# Side-chain replacements in a nanobody against a bacterial Fido domain protein

The target is a bacterial Fido domain-containing protein: MTEPRWLTAEEIKVAHERQLVRFGGPPGLRDENALESALGRSVNRWRYEDGDLASLAAAYAFGLARNDAFIDGNKRIAFVAMTLFLRLNNIAFLPDQAEATRMILGLAASEIDEDGLTRWIRDNWPAA

The starting binder is a nanobody (VHH): QWQLVESGGGLVQAGGSLRLSCTASGFTFRLYHMGWYRQTAGNEREWVAFIFDSGSTYYADSVKGRFTISRDNAKNTVYLQMNSLKPEDTAVYYCATRPARVLFAEQYWGQGTPVTVSS

Structure prediction before any mutation:
């Protein structure tokens, strides 16, 4: 697999700000290093762990939902990052929104693990 | 029927204090985040203060140390204590809410309560 297009911290910060404008809540990046660590999870998986695009998208969601880099909106940005990453890599991932919401909330609450999210992404992969 | 009803606004001299209240009905208040926003004519609404369902509080830099947000879940009410008021605090103040466990819920808004701070 060729190297994927990666999300940058600046792209995530812009997307997060847009979500706050729409949905409200306090602004703020609590920990810049927590953000960078969350984004590095996917790159490291590709480089060292033989990850496919689904597993790399799940790693973004996991890192952002669990690292709590922002004051508010960590779950929303986890969903946005997962879908944006796949779109940047030419995957039109269009799952049922209620189901996707349940998956991200479950991930944040440790009811669904990263492997479970990865399987769900693969099960909802777009038709060719 | 969902309702958010703000009260406590009015005219006050600079340096004075006001306490705003927002009473909610029609939903399970303790499961919702609450916030205060304000708006001057011709401008977008500005975030002022926020209180999570957990009770954690956050404030805009312009009001830190002067304003305090609190909630009383038994009375379904959120408060904004505004001390050391300045003419720049003159605005219509809005209460807003969103559910804590819904990812993309847009905020529900009250009707607003006007606050005027005279010099």
């Amino acid at each position: 697999m060729t190297e994927p297009r990666w999300l940058t911290a600046e792209e995530i910060k812009v997307a997060h700000e847009r979500q706050l404008v729409r949905f409200g809540g306090p602004p703020g990046l609590r920990d810049e290093n927590a953000l960078e660590s969350a984004l590095g999870r996917s790159v490291n998986r590709w480089r060292y762990e033989d990850g496919d695009l689904a597993s790399l998208a799940a790693a973004y969601a996991f890192g952002l939902a669990r690292n709590d880099a922002f004051i508010d909106g960590n779950k929303r940005i986890a969903f946005v990052a997962m879908t944006l990453f796949l779109r940047l890599n030419n995957i039109a991932f269009l799952p049922d929104q209620a189901e996707a919401t349940r998956m991200i909330l479950g991930l944040a609450a440790s009811e669904i693990d990263e492997d479970g999210l990865t399987r769900w992404i693969r099960d909802n992969w777009p038709a060719a | 029927q969902w309702q958010l009803v703000e009260s406590g606004g009015g005219l006050v001299q600079a340096g004075g204090s006001l306490r705003l209240s927002c009473t909610a009905s029609g939903f399970t208040f303790r499961l919702y985040h609450m916030g205060w926003y304000r708006q001057t004519a011709g401008n977008e609404r500005e975030w002022v203060a926020f209180i999570f369902d957990s009770g954690s509080t956050y404030y805009a830099d312009s009001v830190k140390g002067r304003f305090t947000i609190s909630r009383d879940n038994a009375k379904n009410t959120v408060y904004l204590q505004m001390n050391s008021l300045k003419p720049e605090d003159t605005a219509v103040y809005y209460c807003a809410t969103r559910p804590a466990r819904v990812l993309f819920a847009e905020q529900y808004w009250g009707q607003g309560t006007p606050v005027t701070v005279s010099s």

Numbering is sequential along each chain and follows no antibody scheme. All structures and outcomes are computed predictions, and real binding may differ.

The target site combines loops (G24 to P27, R30, I71 and D72) with helical surfaces (V21 to F23, K75, R76, F79 and several residues from Q97 to L105). Initially, binder W47, F50, F52 and Y58 surround target P26, while binder Y37 hydrogen-bonds to the backbone of target G25. The binder's CDR3 loop reaches target D72 and the helices.

## 1. Positions 105 and 107

Replacing A with Q at position 105 and Q with I at position 107 helps predicted binding. In CDR3, I107 keeps glutamine's packing against target F23 and G24 and adds a backbone-to-backbone hydrogen bond with target R22. Its branched, nonpolar side chain may suit the phenyl ring and steady the backbone. Binder residue 105 only grazes target F23 either way, and binder F104 loses contact with target R76. Both replacements are carried forward.

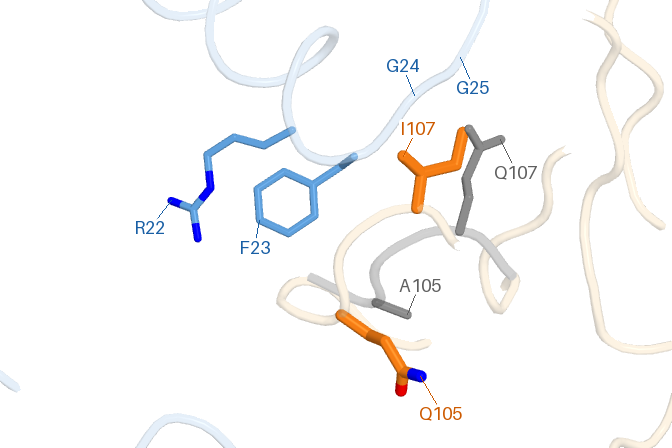
Q to I at 107 and A to Q at 105 near target R22 to G25, with old side chains gray, new ones orange and target residues blue. Here and below, any dashes link polar atoms that lie close in one sampled model; some don't hold up in repeat predictions, and the text doesn't count them.

## 2. Position 52

F to N at position 52 gives a much worse predicted binder than the best design so far. The CDR2 phenylalanine rests against target P26 and D72, whereas asparagine finds no lasting contact. Aromatic rings pack well on proline, and a small amide probably cannot supply that surface.

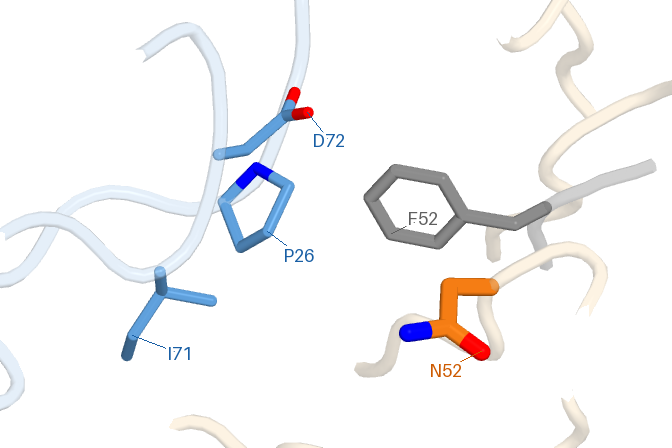
F to N at 52, with target P26, I71 and D72.

## 3. Position 98

The mutant with R to H at position 98 is classed as strongly affinity-reducing in the model. The CDR3 arginine forms a salt bridge with target D72 and hydrogen-bonds to the backbone of target F23 and G24. Histidine instead packs against target G24 and G25, bonding to the latter's backbone, and binder Y58 leaves target P26. Shorter and mostly neutral, histidine seems unable to replace the charge pair.

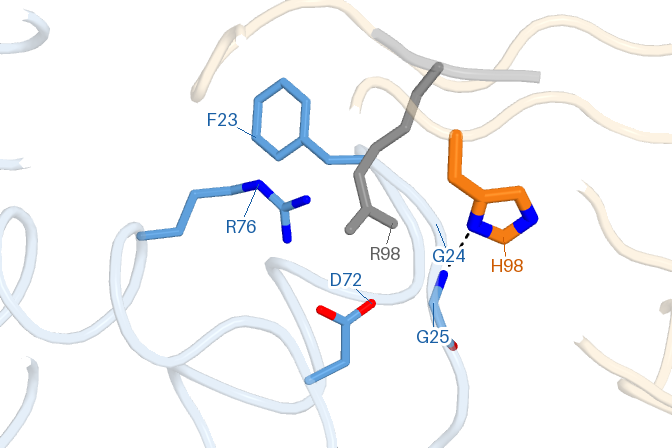
R to H at 98, with target F23 to G25, D72 and R76.

## 4. Positions 105 and 107

Evaluated together, Q to I at position 105 and I to M at position 107 hurt predicted binding. Binder residue 105 still only brushes target F23. Methionine retains packing against target F23 and G24 but loses the backbone bond to R22, perhaps because it is more flexible. New contacts from binder Y58 to target R30 and binder F104 to target R76 apparently do not compensate.

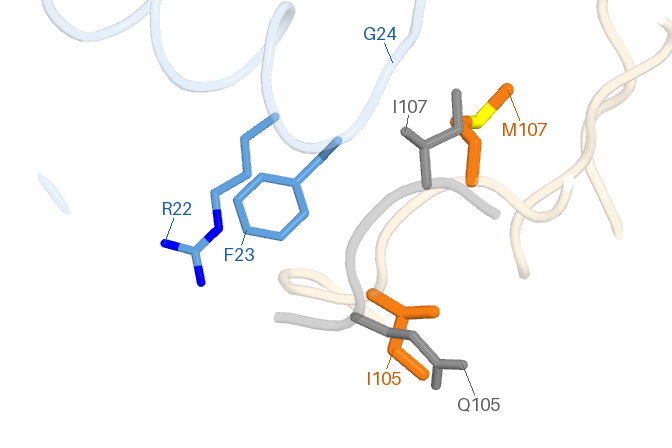
I to M at 107 and Q to I at 105, with target R22, F23 and G24.

## 5. Positions 104 and 107

F to T at position 104 with I to F at position 107 yields a far worse binder in the model. In CDR3, threonine gives up the ring's packing against target F79 and Q97, only skimming F23 and Q97. The bulky binder F107 keeps target G24 but loses F23 and the R22 bond. Either replacement could be responsible.

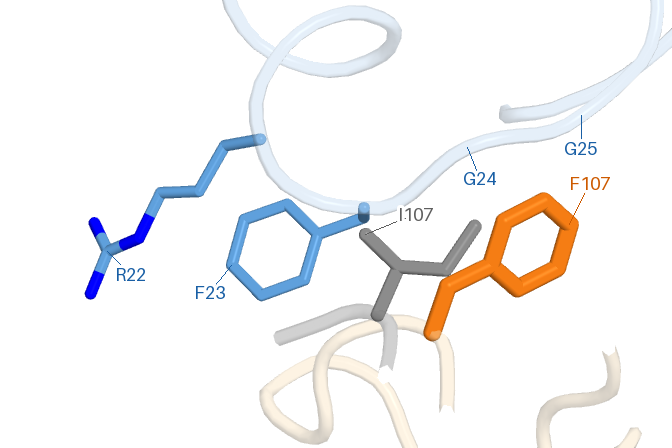
I to F at 107, with target R22 to G25.

## 6. Position 32

The mutant with Y to H at position 32 is predicted to be affinity-enhancing. Neither side chain at this CDR1 position holds a contact with the target. Binder L103 gains packing against target R76, so the effect may be indirect, but the contacts do not show how. H32 joins the best design so far.

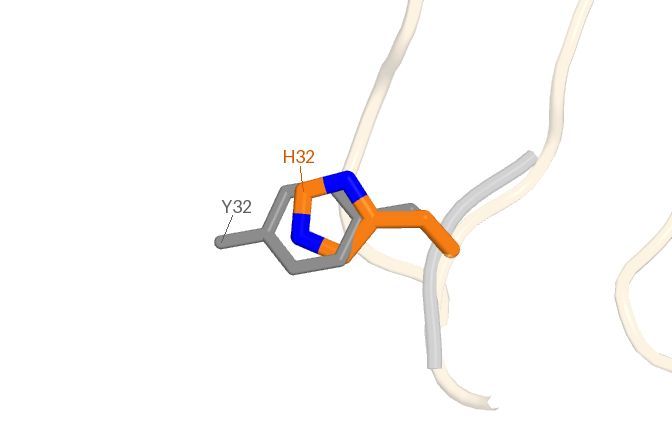
Y to H at 32, with no target residue near enough to draw.

## 7. Positions 58 and 103

Y to F at position 58 and L to S at position 103 together hurt modelled binding. The CDR2 ring at 58 still meets target P26 and I71. In CDR3, serine keeps the backbone hydrogen bond to target R76 but loses leucine's packing against target K75, R76, T101 and I104. That lost nonpolar surface is the likelier cause, although the replacements are not separated.

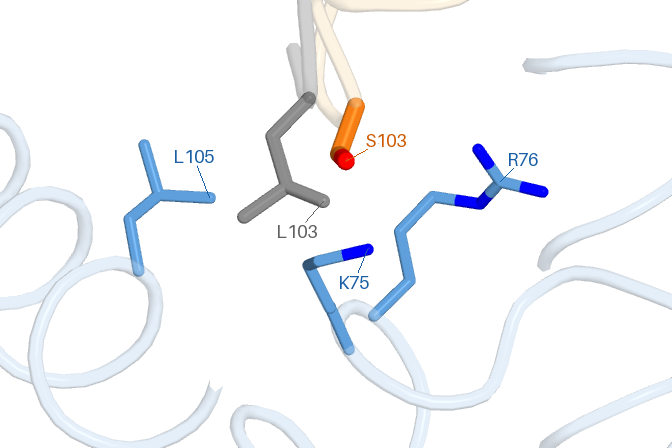
L to S at 103, with target K75, R76 and L105 and the old binder laid onto the new pose.

## 8. Position 107

I to Q at position 107 makes a much worse predicted binder. Glutamine still lies against target F23 and G24, but the R22 backbone bond disappears. Binder R98 also loses its packing against target F23 and its bond to G24. This single reversal isolates the value of isoleucine, which may help organize neighboring contacts.

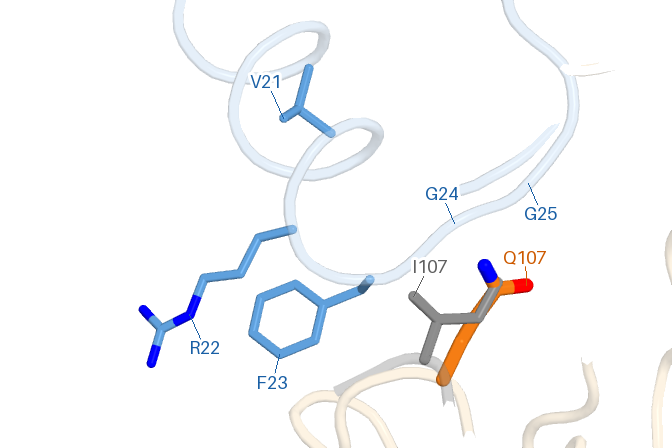
I to Q at 107, with target V21 to G25.

## 9. Positions 57 and 107

The mutant combining T to A at position 57 with I to M at position 107 is computed to be affinity-reducing. CDR2 residue 57 has no persistent target contact in either form. Methionine again lacks the bond to target R22, and binder R98 loses the same contacts as in mutant 8, which suggests position 107 as the cause.

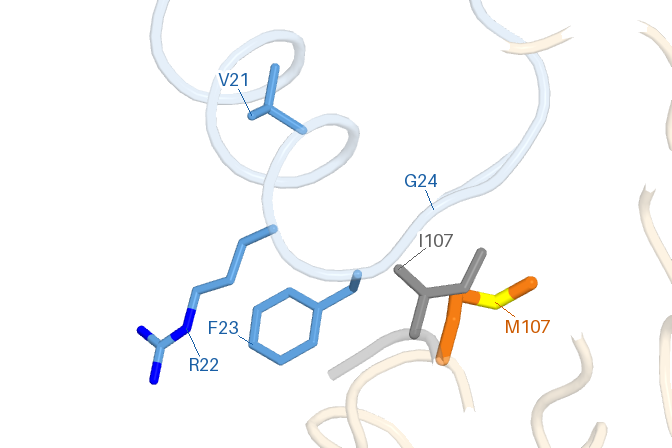
I to M at 107, with target V21 to G24.

## 10. Positions 50 and 104

Replacing F with H at position 50 and F with I at position 104 greatly hurts predicted binding. In CDR2, histidine keeps target P26 but loses G25. Isoleucine gives up the packing against target F79 and Q97 for glancing contacts, so hydrophobicity alone may not suffice there. Binder R98 also loses its bond to target G24, and binder L103 its packing against target R76.

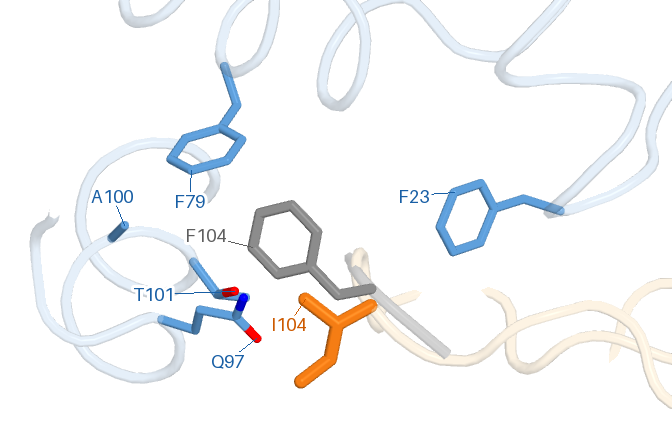
F to I at 104, with target F23, F79, Q97, A100 and T101.

## 11. Positions 105 and 107

Q to A at position 105 with I to Q at position 107 produces a far worse modelled binder. Both starting residues return, and the backbone bond to target R22 goes, as do binder R98's packing against target F23 and bond to G24. Binder residue 105 stays peripheral. Since Q107 alone causes a large decline, this mutant says little about Q105.

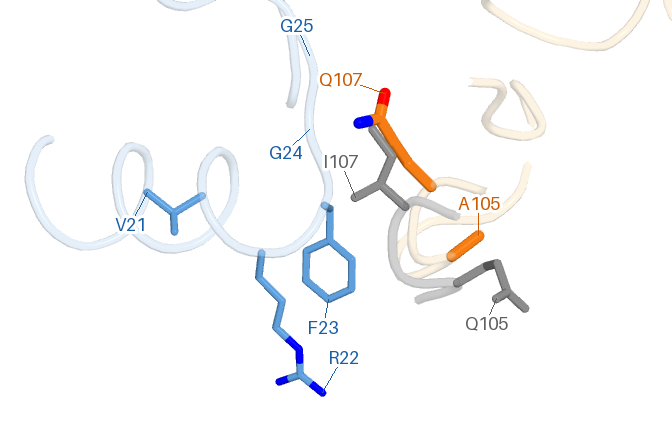
I to Q at 107 and Q to A at 105, with target V21 to G25.

## 12. Positions 58 and 103

The mutant with Y to I at position 58 and L to T at position 103 is predicted to be strongly affinity-reducing. Isoleucine preserves contact with target P26 and I71, although binder F52 leaves target D72. Threonine holds target R76 but loses K75, T101 and I104. Like serine, it is probably too short and polar to span these helices.

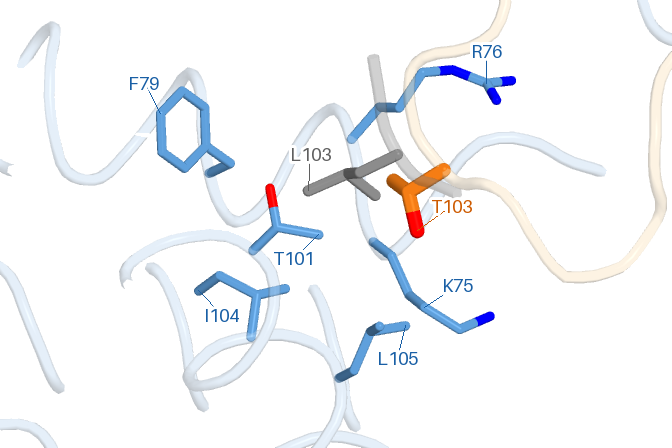
L to T at 103, with target K75, R76, F79, T101, I104 and L105.

## 13. Positions 50 and 101

Evaluated as a pair, F to L at position 50 and R to G at position 101 severely hurt predicted binding. Beforehand, binder F50 covers target G25 and P26, while R101 in CDR3 lightly touches target T101 and L105. The mutant cannot be placed reliably on the target, so its contacts offer no explanation. A missing ring and a looser loop are both possibilities.

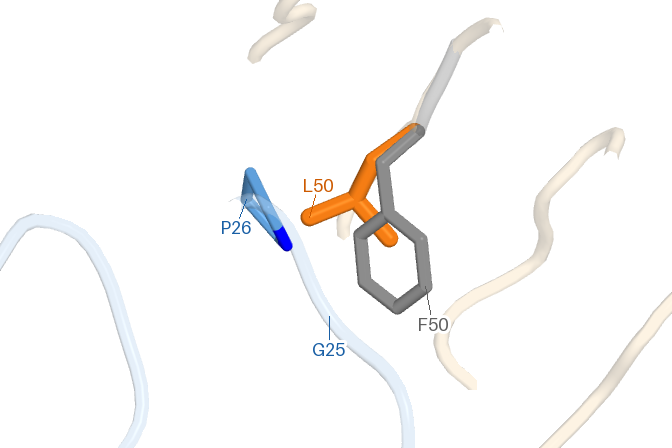
F to L at 50, with target G25 and P26 and the mutant laid onto the earlier design's pose.

## 14. Positions 98 and 107

R to T at position 98 with I to Q at position 107 gives a much worse computed binder. Threonine bonds to the backbone of target F23 but forfeits the D72 salt bridge, and binder Y37 loses its bond to target G25. Here Q107 retains the backbone bond to target R22, so that bond neither requires isoleucine nor guarantees a favorable prediction.

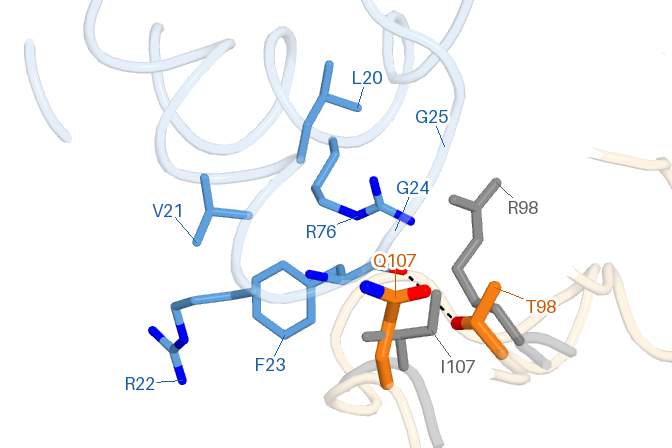
I to Q at 107 and R to T at 98, with target L20 to G25 and R76.

## 15. Positions 52 and 104

The mutant with F to L at position 52 and F to S at position 104 is modelled as strongly affinity-reducing. Leucine, like asparagine earlier, fails to hold target P26 and D72, suggesting that ring shape matters. Serine loses target F79 and scarcely reaches Q97. How the cost divides between the two is unknown.

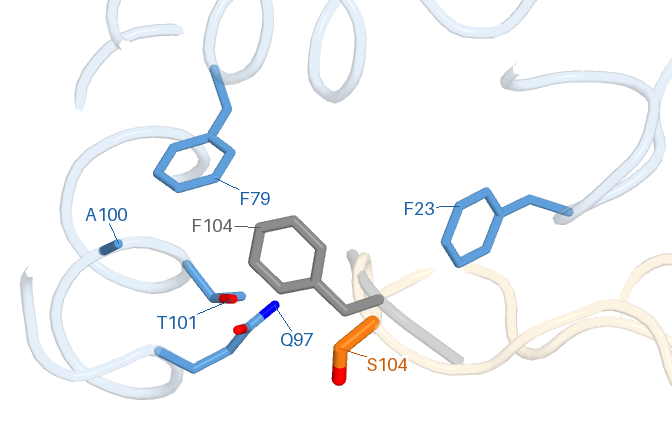
F to S at 104, with target F23, F79, Q97, A100 and T101.

## 16. Positions 54 and 102

S to D at position 54 and V to D at position 102 together help predicted binding. CDR2 residue 54 remains without a stable target contact. In CDR3, D102 gains a backbone hydrogen bond to target R76, while binder R101 now packs against target L105 and binder L103 against target F79. Negative charge may suit the region around target K75 and R76, although neither aspartate forms a salt bridge or can be credited alone. Both are carried forward.

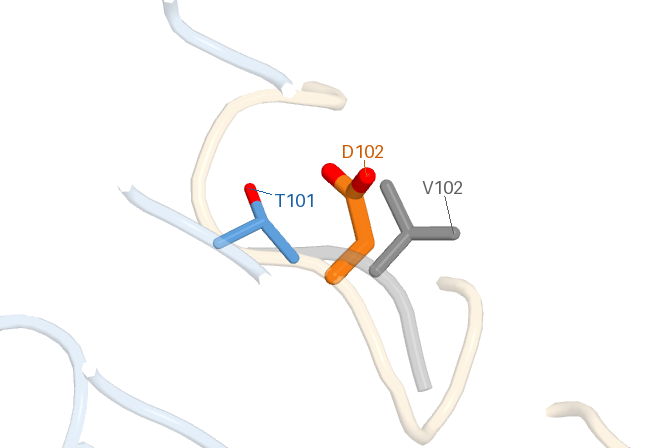
V to D at 102, with target T101.

## 17. Positions 103 and 104

L to F at position 103 with F to Y at position 104 makes a far worse predicted binder. Binder F103 gains target A100 but loses K75, while binder Y104 keeps target Q97 but loses F79 and A100. The contacts from binder R101 to target L105 and binder D102 to target R76 also vanish. Extra bulk and a hydroxyl group may disturb a closely fitted loop.

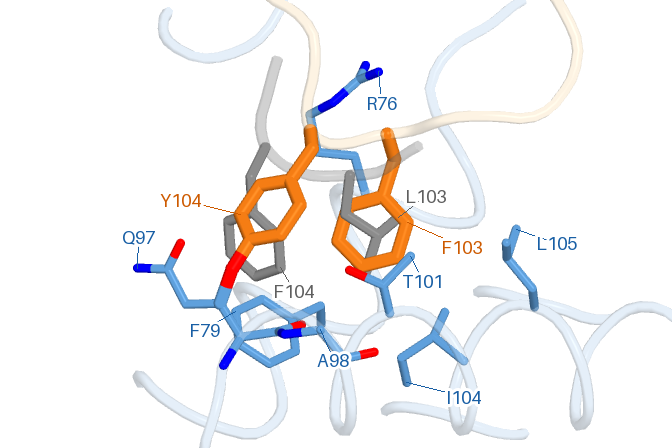
L to F at 103 and F to Y at 104, with target R76, F79, Q97, T101 and I104.

## 18. Positions 102 and 107

The mutant with D to S at position 102 and I to M at position 107 is expected to be affinity-reducing. Serine loses the backbone bond to target R76, and methionine the one to target R22. Binder E106 also stops packing against target R22. Because M107 appears in other unfavorable mutants, the cost of S102 itself is uncertain.

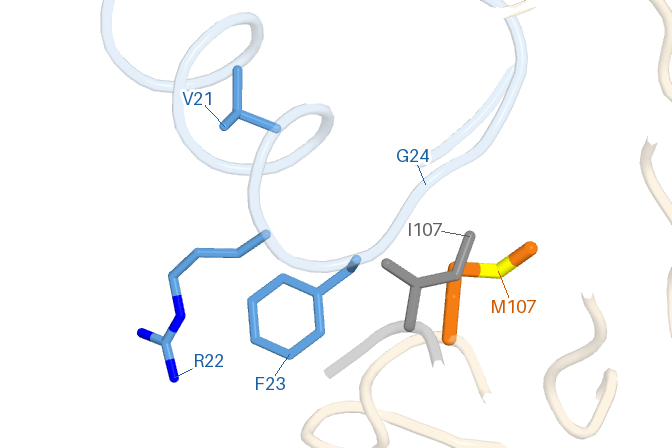
I to M at 107, with target V21 to G24.

## The resulting design

The best design overall is mutant 16: QWQLVESGGGLVQAGGSLRLSCTASGFTFRLHHMGWYRQTAGNEREWVAFIFDDGSTYYADSVKGRFTISRDNAKNTVYLQMNSLKPEDTAVYYCATRPARDLFQEIYWGQGTPVTVSS

It carries Y to H at position 32, S to D at 54, V to D at 102, A to Q at 105 and Q to I at 107. It is predicted to bind far better than the starting nanobody, with a confidently modelled interface.

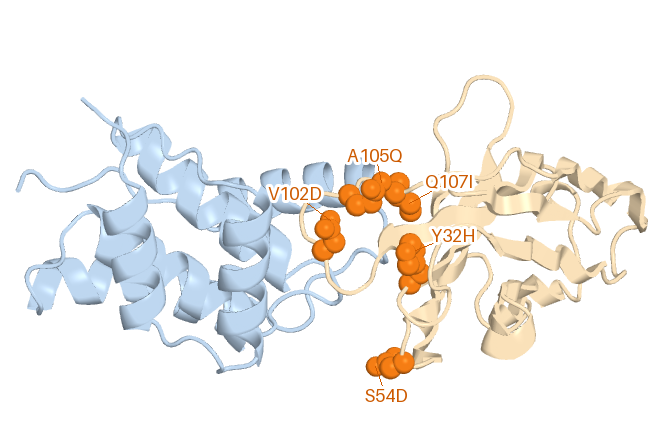
The final complex, with the target pale blue, the binder pale orange and side chains that differ from the start as orange spheres.

## What this target wants from a binder

Around target P26, the predictions favor an aromatic cluster of binder W47, F50, F52 and Y58, with the clearest evidence for F52. They also favor a long, positive arginine at binder position 98 to pair with target D72, despite the nearby positive charge of target R76.

Against the helices, the favored binder residues are leucine at 103, spanning target K75, R76, F79, T101 and I104, and phenylalanine at 104, meeting target F79, Q97 and A100. Both preferences rest on paired replacements. Beside target F23, isoleucine is preferred at binder position 107, while the adjacent E106 forms a salt bridge with target R22. Binder H32 and the D54 and D102 pair are also favored, perhaps largely indirectly.

The predictions argue against removing the binder's rings at 50, 52 or 104, shortening 98 or 103, enlarging 103 and 104 together, or placing glutamine, methionine or phenylalanine at 107.